Redesigning a nanobody against a HicB family antitoxin

The target is a type II toxin-antitoxin system HicB family antitoxin from a Chloroflexota bacterium.

Target sequence: MRYTIVLEPEEDEVGGYAVSVPALPGCFSQGRTVDEALAHIREAIALHVGALRRDGERFPPDVTPIVAAVEVEPAEPQPVDATLFVDLDADEVPAGSLPG

Starting nanobody sequence: QVQLAETGGGLVQPGGARTLSCAASESIFKKFIMGWYRQAPGKPRELVAEISPLGVTLYGDSLKGRFTISRDNAANTVNLQMNNLAPEDTALYYCNALYFTDDEEYDYWGQGTQVTVSS

The predicted pose of the binder on its target:
């Protein structure tokens, strides 16, 4: 079986990575290196899946998060056509899937 | 063939603490997820805590941080520290060893040790 994981660098003095599994709420791990974090999250997933199996529960389907970026305007407005920030003045959101 | 030896059960007062221990062979201990389950009369068996060979842990939802699982690799034992015990924690506590791959599954259980919180 396969589950998508998300690694995030930790900001503390030790560093390392925190890992979560979007499909398995409460399934977390960490490691000092990427390789360690991956080894730990594989075991964390095994723990969660093993418990679900023992209880006769269904395995949750994988969840693939969408990663996106948005651009924000500075506090200084531009003199150009306002269509670039239609989301600011309209019910629809900005560029991307705004064809309406 | 696989033997899991639980110790540490008994009678305890409400608010008290107790440590359960489970000993396993080195070969089991190195490869298996070790854990504790409990079953109170009339209730289904429920997860208390599990610990992986690398020390990753998983706790049952109802424990709220009162219980801690740990492993002692030198002694090949898994320990469950139980704090602030209440009558609802009265149950038969089982040591469990689980190993599975895509092709194989091994699931071994101890005989259980009774913990009774007086009420």
């Amino acid at each position: 079986m396969r589950y998508t994981i998300v690694l995030e660098p930790e900001e503390d003095e030790v560093g390392g990575y925190a890992v979560s599994v979007p499909a398995l709420p409460g399934c977390f791990s960490q490691g000092r290196t990427v390789d360690e974090a991956l080894a730990h999250i594989r075991e964390a997933i095994a723990l969660h899946v093993g418990a679900l199996r023992r209880d006769g529960e269904r395995f949750p389907p994988d969840v693939t998060p969408i990663v996106a970026a948005v651009e924000v305007e500075p506090a200084e407005p531009q003199p150009v056509d306002a269509t670039l920030f239609v989301d600011l003045d309209a019910d629809e959101v900005p560029a991307g899937s705004l064809p309406g | 063939q696989v033997q899991l030896a639980e110790t540490g059960g008994g009678l305890v007062q409400p608010g008290g603490a107790r440590t359960l221990s489970c000993a396993a062979s080195e070969s089991i201990f190195k490869k298996f997820i070790m854990g504790w389950y409990r079953q109170a009369p009339g209730k289904p068996r429920e997860l208390v805590a599990e610990i992986s060979p690398l020390g990753v842990t998983l706790y049952g939802d109802s424990l709220k941080g009162r219980f801690t699982i740990s492993r002692d690799n030198a002694a090949n034992t898994v320990n469950l520290q139980m704090n602030n015990l209440a009558p609802e924690d009265t149950a038969l506590y089982y040591c469990n060893a689980l190993y599975f791959t895509d092709d194989e599954e091994y699931d071994y259980w101890g005989q259980g040790t009774q913990v009774t919180v007086s009420s």

All structures and binding effects described here are computed predictions, not measurements.

Q: In round 1, what is the predicted effect of the nanobody swaps L98Y/D102Y on binding?

A: Neutral. In the binder's CDR3 loop, L98 only grazes target G50 and R54, and the larger tyrosine rests against both. Binder position 102 has no lasting target contact before or after. The added packing brings no net gain, so the starting design remains the baseline, the best design so far, on which each round builds.

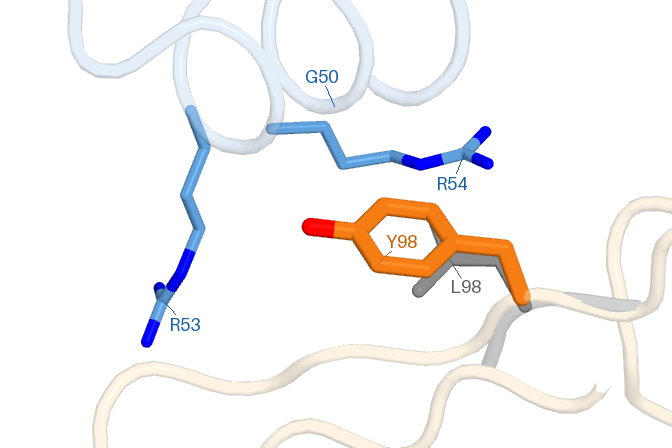
L98Y beside target G50, R53 and R54, with the old side chain gray, the new one orange and target residues blue. Here and below, any dashes link polar atoms that lie close in one sampled model; the text follows the consensus of the predictions, so the two can differ.

Q: Is S52V/L54H/F100T predicted to be tolerated without loss of affinity?

A: No, predicted affinity falls sharply. In the baseline's CDR2 loop, S52 hydrogen-bonds to target E43 and L54 lies against target A39, H40 and E43, while F100 in CDR3 covers target G50. Valine lacks serine's hydroxyl and threonine offers less surface than phenylalanine, but the variant cannot be placed reliably, so the cause is uncertain.

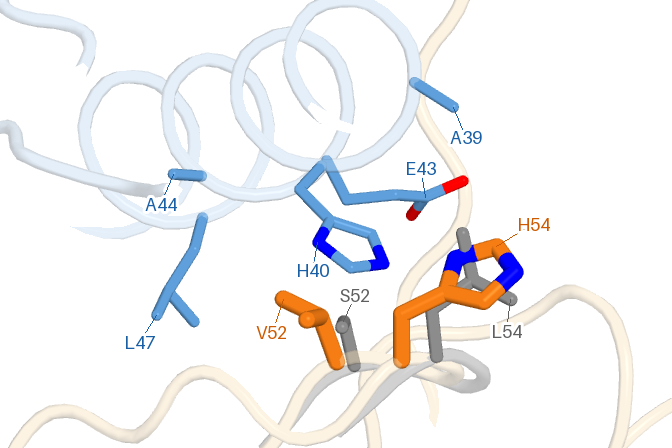
L54H and S52V near target A39, H40, E43, A44 and L47.

Q: Is E50R/S52Y/N96Q modelled as affinity-enhancing, affinity-reducing or neutral?

A: Strongly affinity-reducing in the model. The swaps reverse the charge of binder E50 beside target L47, put a bulky ring next to target E43, and lengthen binder N96, which hydrogen-bonds to target R54. Any of these could disturb the fit, and no dependable bound structure emerges.

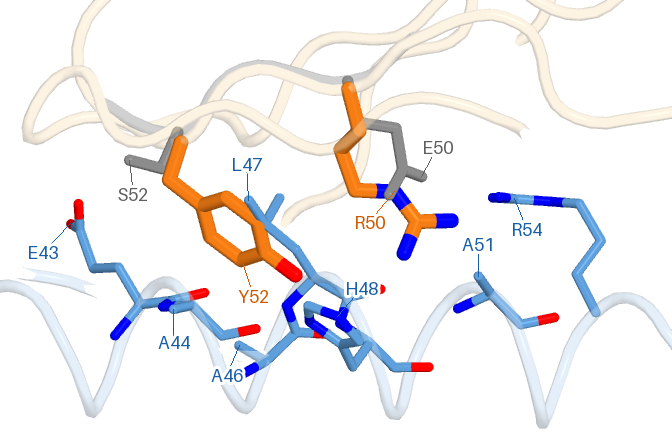
S52Y and E50R laid onto the baseline pose, with target residues including E43, L47 and R54.

Q: What is the expected effect of S52V/L54R/T57M on binding?

A: Strongly negative. All three sit in CDR2, where S52 and L54 hold target E43 and T57 skims target L47. An arginine might seem a natural partner for that glutamate, but the variant's placement is too uncertain to show any such pairing.

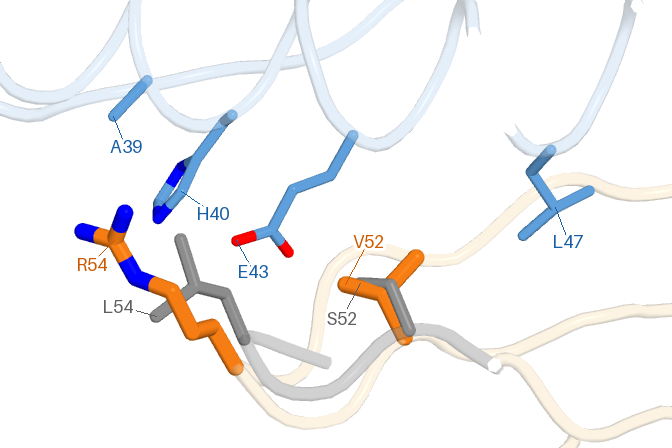
L54R and S52V near target A39, H40, E43 and L47.

Q: Does the binder tolerate T57V/L58F/L98S without losing predicted affinity?

A: No, predicted affinity drops. Of these binder residues, L58 is the most engaged, leaning on target L47 and H48. A rigid ring may fit there less well, or serine may offer too little near target G50 and R54. The new contacts are unresolved.

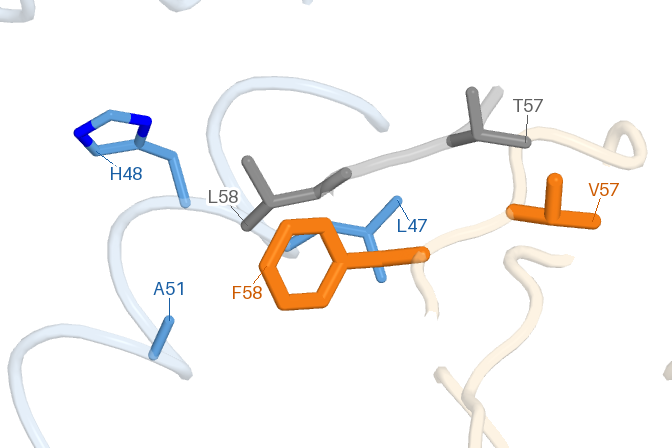
L58F and T57V beside target L47, H48 and A51.

Q: How would you classify L54I/N96G: predicted to enhance affinity, reduce it or leave it alone?

A: Predicted to reduce it. Glycine removes the side chain with which binder N96 meets target R54, and isoleucine reshapes the hydrophobic surface facing target A39, H40 and E43. Without a trustworthy pose, the loss cannot be assigned to either.

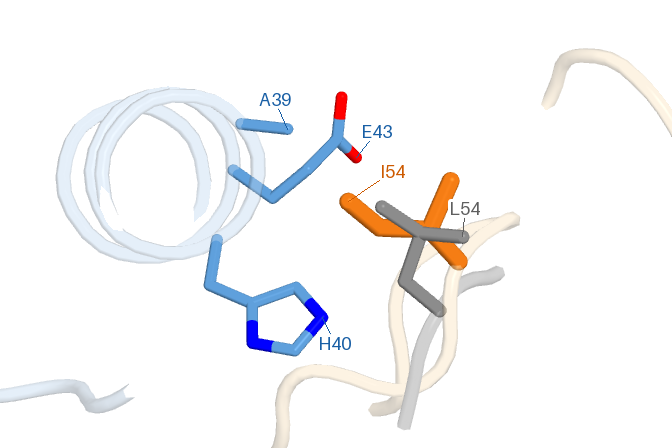
L54I beside target A39, H40 and E43.

Q: What does S52N/L54V do to predicted binding?

A: The effect is strongly negative. Asparagine can hydrogen-bond but needs more room than serine beside target E43, while valine has less reach than leucine toward target A39 and H40. The binding geometry is uncertain, though the result suggests that size matters in this part of CDR2.

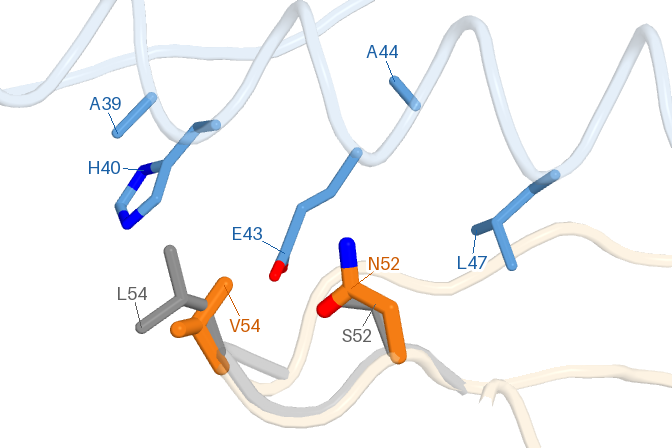
L54V and S52N laid onto the baseline pose near target A39, H40, E43, A44 and L47.

Q: Is I51Y/G55H/V56I tolerated with its computed affinity intact?

A: No, the computed loss is large. Binder V56 nestles among target H40, E43, A44 and L47, whereas binder I51 and G55 only brush the target. Every swap adds bulk to CDR2, so crowding is plausible, but there is no reliable complex to confirm it.

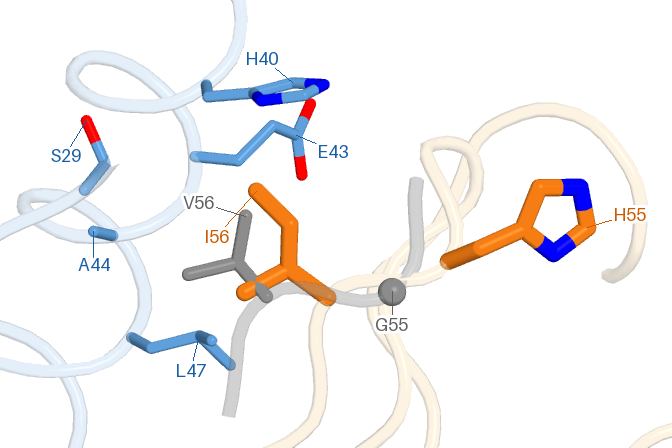
V56I and G55H near target S29, H40, E43, A44 and L47.

Q: Do the predictions class V56P/F100L as affinity-enhancing, affinity-reducing or neutral?

A: They class it as affinity-reducing. Proline constrains the CDR2 backbone and removes its amide hydrogen near target E43, and leucine replaces the flat ring over target G50. Either could matter, and the variant settles into no clear position.

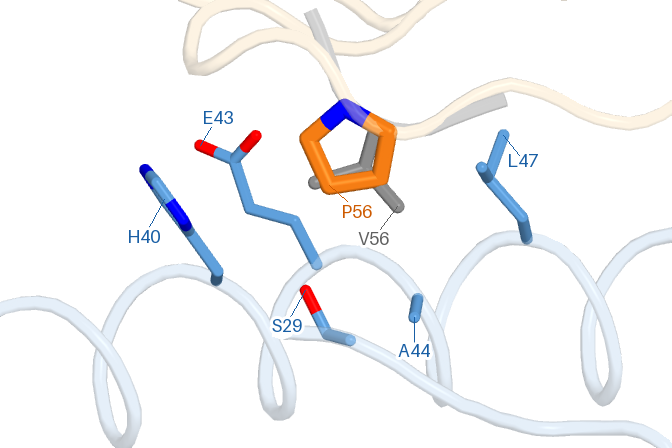
V56P near target S29, H40, E43, A44 and L47.

Q: What is the modelled effect of S52D/N96F/F100W on binding?

A: Strongly negative. Aspartate would put a negative charge beside the acidic target E43, and phenylalanine cannot reproduce the hydrogen bond from binder N96 to target R54. With no credible pose, the contribution of tryptophan near target G50 is unknown.

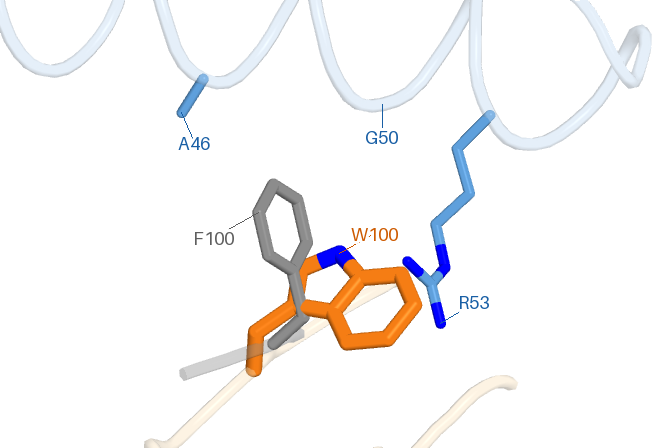
F100W laid onto the baseline pose beside target A46, G50 and R53.

Q: Is S52G/L98Y expected to be tolerated without loss of affinity?

A: Yes, and predicted affinity improves greatly, making this the new baseline. Glycine gives up the serine's hydrogen bond to target E43, but the backbones of binder G55 and V56 now bond to that residue. Binder Y98 rests on target G50 and R54. Some packing is lost, between binder V56 and target L47 and between binder W109 and target R54.

Removing the serine side chain may let CDR2 close around the glutamate, which would fit the losses whenever position 52 grows. L98Y brings no gain alongside D102Y in round 1, which points toward S52G, but neither swap is tested alone.

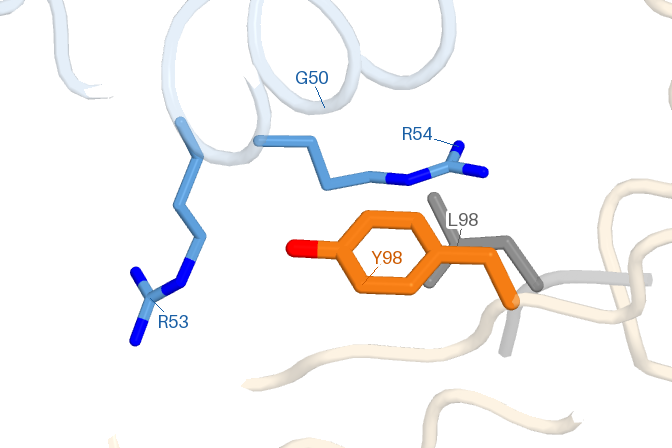
L98Y beside target G50, R53 and R54.

Q: Against this baseline, is P53V/L54N/L58F predicted to be affinity-enhancing, affinity-reducing or neutral?

A: Strongly affinity-reducing, by prediction. Binder P53 hardly meets target E43 but may set the shape of CDR2. The other swaps put a polar group by target A39 and H40 and a ring by target L47 and H48. The variant's own contacts cannot be established.

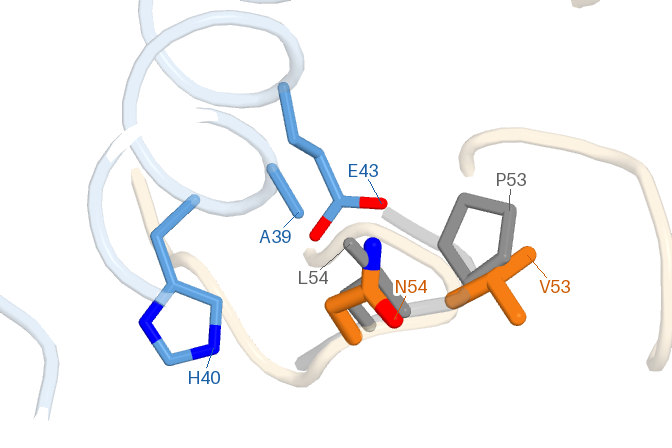
L54N and P53V near target A39, H40 and E43.

Q: What is the computed effect of E50D/L54S/F100M on binding?

A: Strongly negative. The shorter binder D50 still touches target L47 but loses the salt bridge that E50 makes to target R54 in this baseline. Binder S54 adds a hydrogen bond to target E43 yet gives up leucine's packing. Binder M100 makes only glancing contacts, where F100 covers target A46, V49 and G50. The new bond apparently cannot repay these losses.

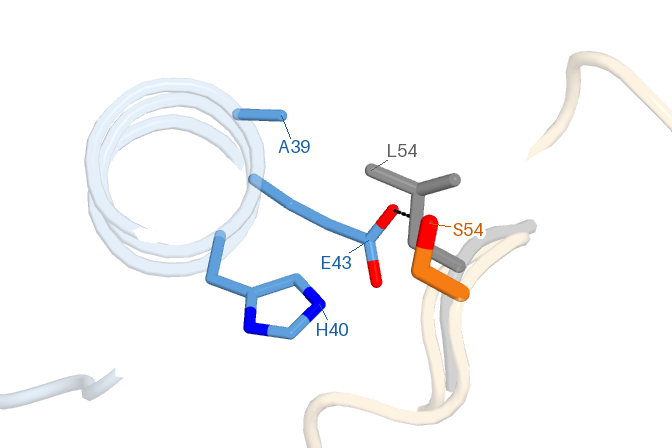
L54S beside target A39, H40 and E43.

Q: Can the binder take L54F/G55M without losing predicted affinity?

A: No, predicted affinity falls steeply. Binder F54 still lies against target A39, H40 and E43, and both swapped positions keep their backbone hydrogen bonds to that glutamate. The contacts do not explain the loss.

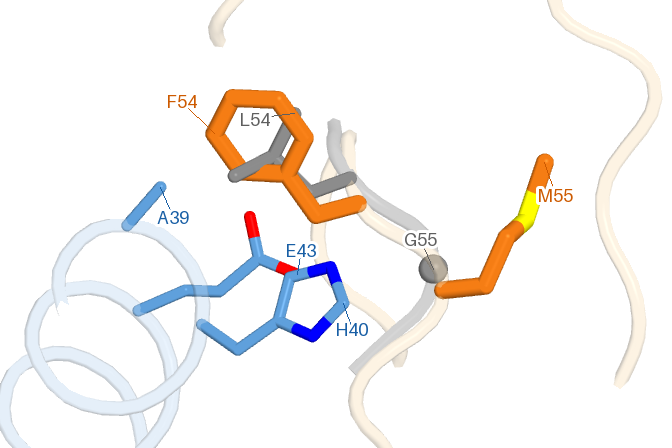
L54F and G55M near target A39, H40 and E43.

Q: Is G52H/Y98V/D107I expected to enhance affinity, reduce it or be neutral?

A: It is expected to reduce it greatly. Histidine puts bulk back near target E43, valine removes the ring on target G50 and R54, and isoleucine removes a negative charge near that arginine. No convincing pose emerges, but the result is consistent with position 52 needing to stay small.

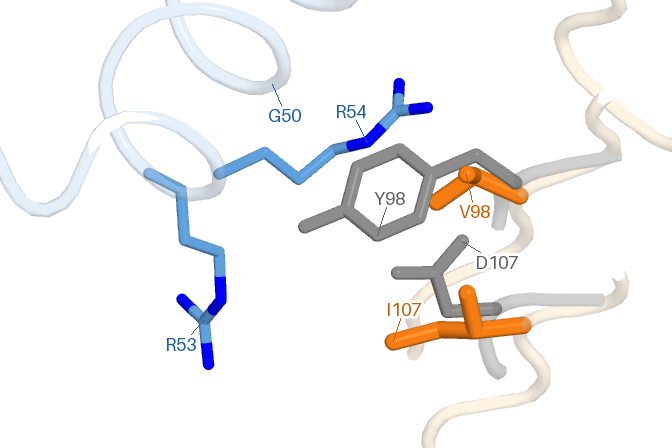
Y98V and D107I laid onto the baseline pose near target G50, R53 and R54.

Q: How does L54F/G55S affect predicted binding?

A: Negatively. Packing on target A39, H40 and E43 persists, as do the backbone bonds, so the contacts again offer no explanation. The loss is smaller than with L54F/G55M, suggesting that binder position 55 accepts serine more readily than the larger methionine.

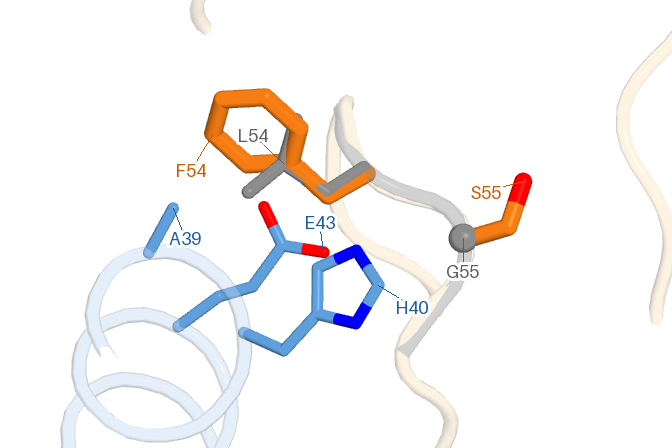
L54F and G55S near target A39, H40 and E43, with the baseline binder laid onto the new pose.

Q: Is L54F/T57D tolerated without a modelled loss of affinity?

A: No, the modelled loss is large. Binder F54 keeps leucine's contacts, and binder D57 skims target L47 as threonine does, leaving the cause unclear. Every variant carrying L54F fares worse, which casts suspicion on it, although it always comes with another swap.

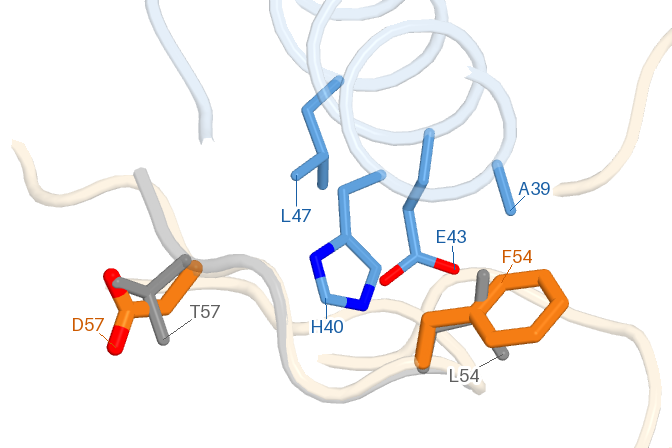
L54F and T57D near target A39, H40, E43 and L47.

Q: Which prediction fits L58M/N96D/F100W: affinity-enhancing, affinity-reducing or neutral?

A: The prediction is affinity-enhancing, and all three swaps join the baseline. Binder M58 keeps the contacts with target L47 and H48. Binder D96 turns a hydrogen bond with target R54 into a salt bridge, and framework W109 regains contact with that arginine. Binder W100 still covers target A46, V49 and G50, extends to target M1 and R53, and hydrogen-bonds to the backbone of target A46.

Charge pairing and a broader ring that can donate a hydrogen bond may both help. F100W also appears in the poorly performing S52D/N96F/F100W, a reminder that a combination's result need not apply to each member.

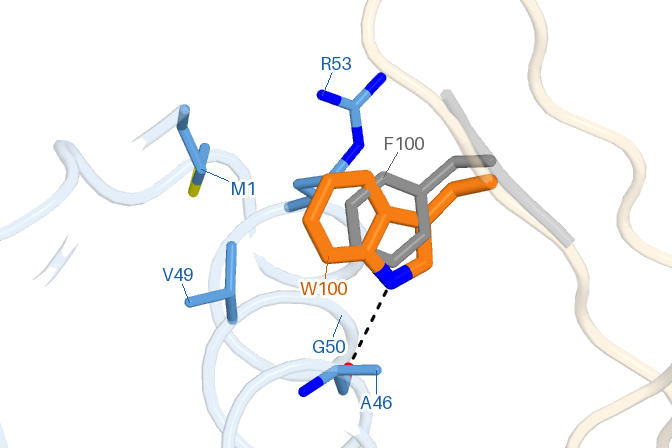
F100W beside target M1, A46, V49, G50 and R53.

Q: What is the predicted effect of E50I/D102E/D107E on binding?

A: Positive, and these swaps are carried forward. Binder I50 gives up a salt bridge to target R54 but stays against target L47, plausibly as a better hydrophobic match. Binder E102 and E107 preserve what the aspartates do in the baseline: a hydrogen bond to the backbone of target M1 and a salt bridge to target R54, respectively. Binder M58 gains contact with target A51, while binder I33 loses target A46. No single swap can take the credit.

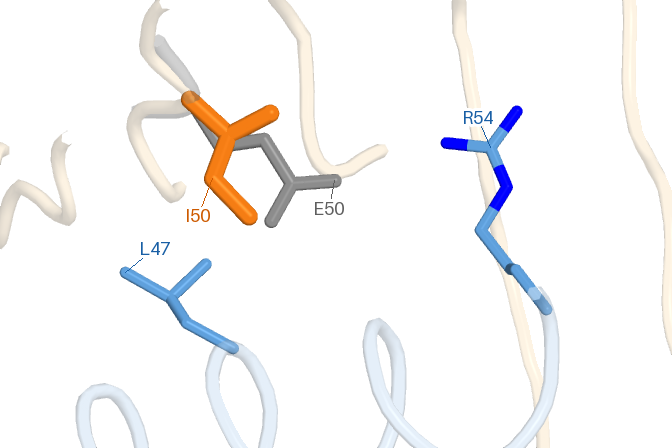
E50I beside target L47 and R54.

The best design overall carries E50I/S52G/L58M/N96D/L98Y/F100W/D102E/D107E. It is predicted to bind far better than the starting nanobody, and its interface is modelled with confidence.

Final sequence: QVQLAETGGGLVQPGGARTLSCAASESIFKKFIMGWYRQAPGKPRELVAIIGPLGVTMYGDSLKGRFTISRDNAANTVNLQMNNLAPEDTALYYCDAYYWTEDEEYEYWGQGTQVTVSS

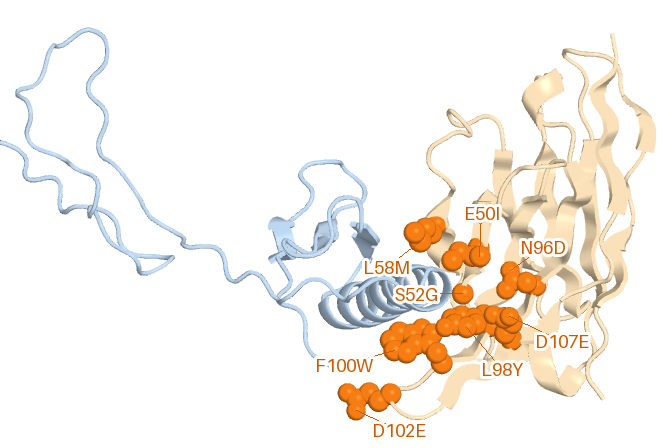
The final complex, with the target pale blue, the binder pale orange and side chains that differ from the start as orange spheres.

The predictions favor a binder that follows the target's helical surface from A39 to R54, although the combined swaps make each positional preference an inference. Around target E43, they favor a compact CDR2, with glycine at binder position 52 and backbone hydrogen bonds from binder L54, G55 and V56. Around target L47, they favor hydrophobic side chains, supplied by binder I33, I50, V56 and M58.

Over target G50, which has no side chain to get in the way, the favored residues are broad aromatics, binder Y98 and W100. The target's arginines take acidic partners: binder E105 pairs with target R53, and binder D96 and E107 pair with target R54, which framework Y37 and W109 also contact.

The predictions disfavor variants that enlarge binder position 52 beyond serine, replace binder L54, G55 or V56, or remove the aromatic ring at binder position 100.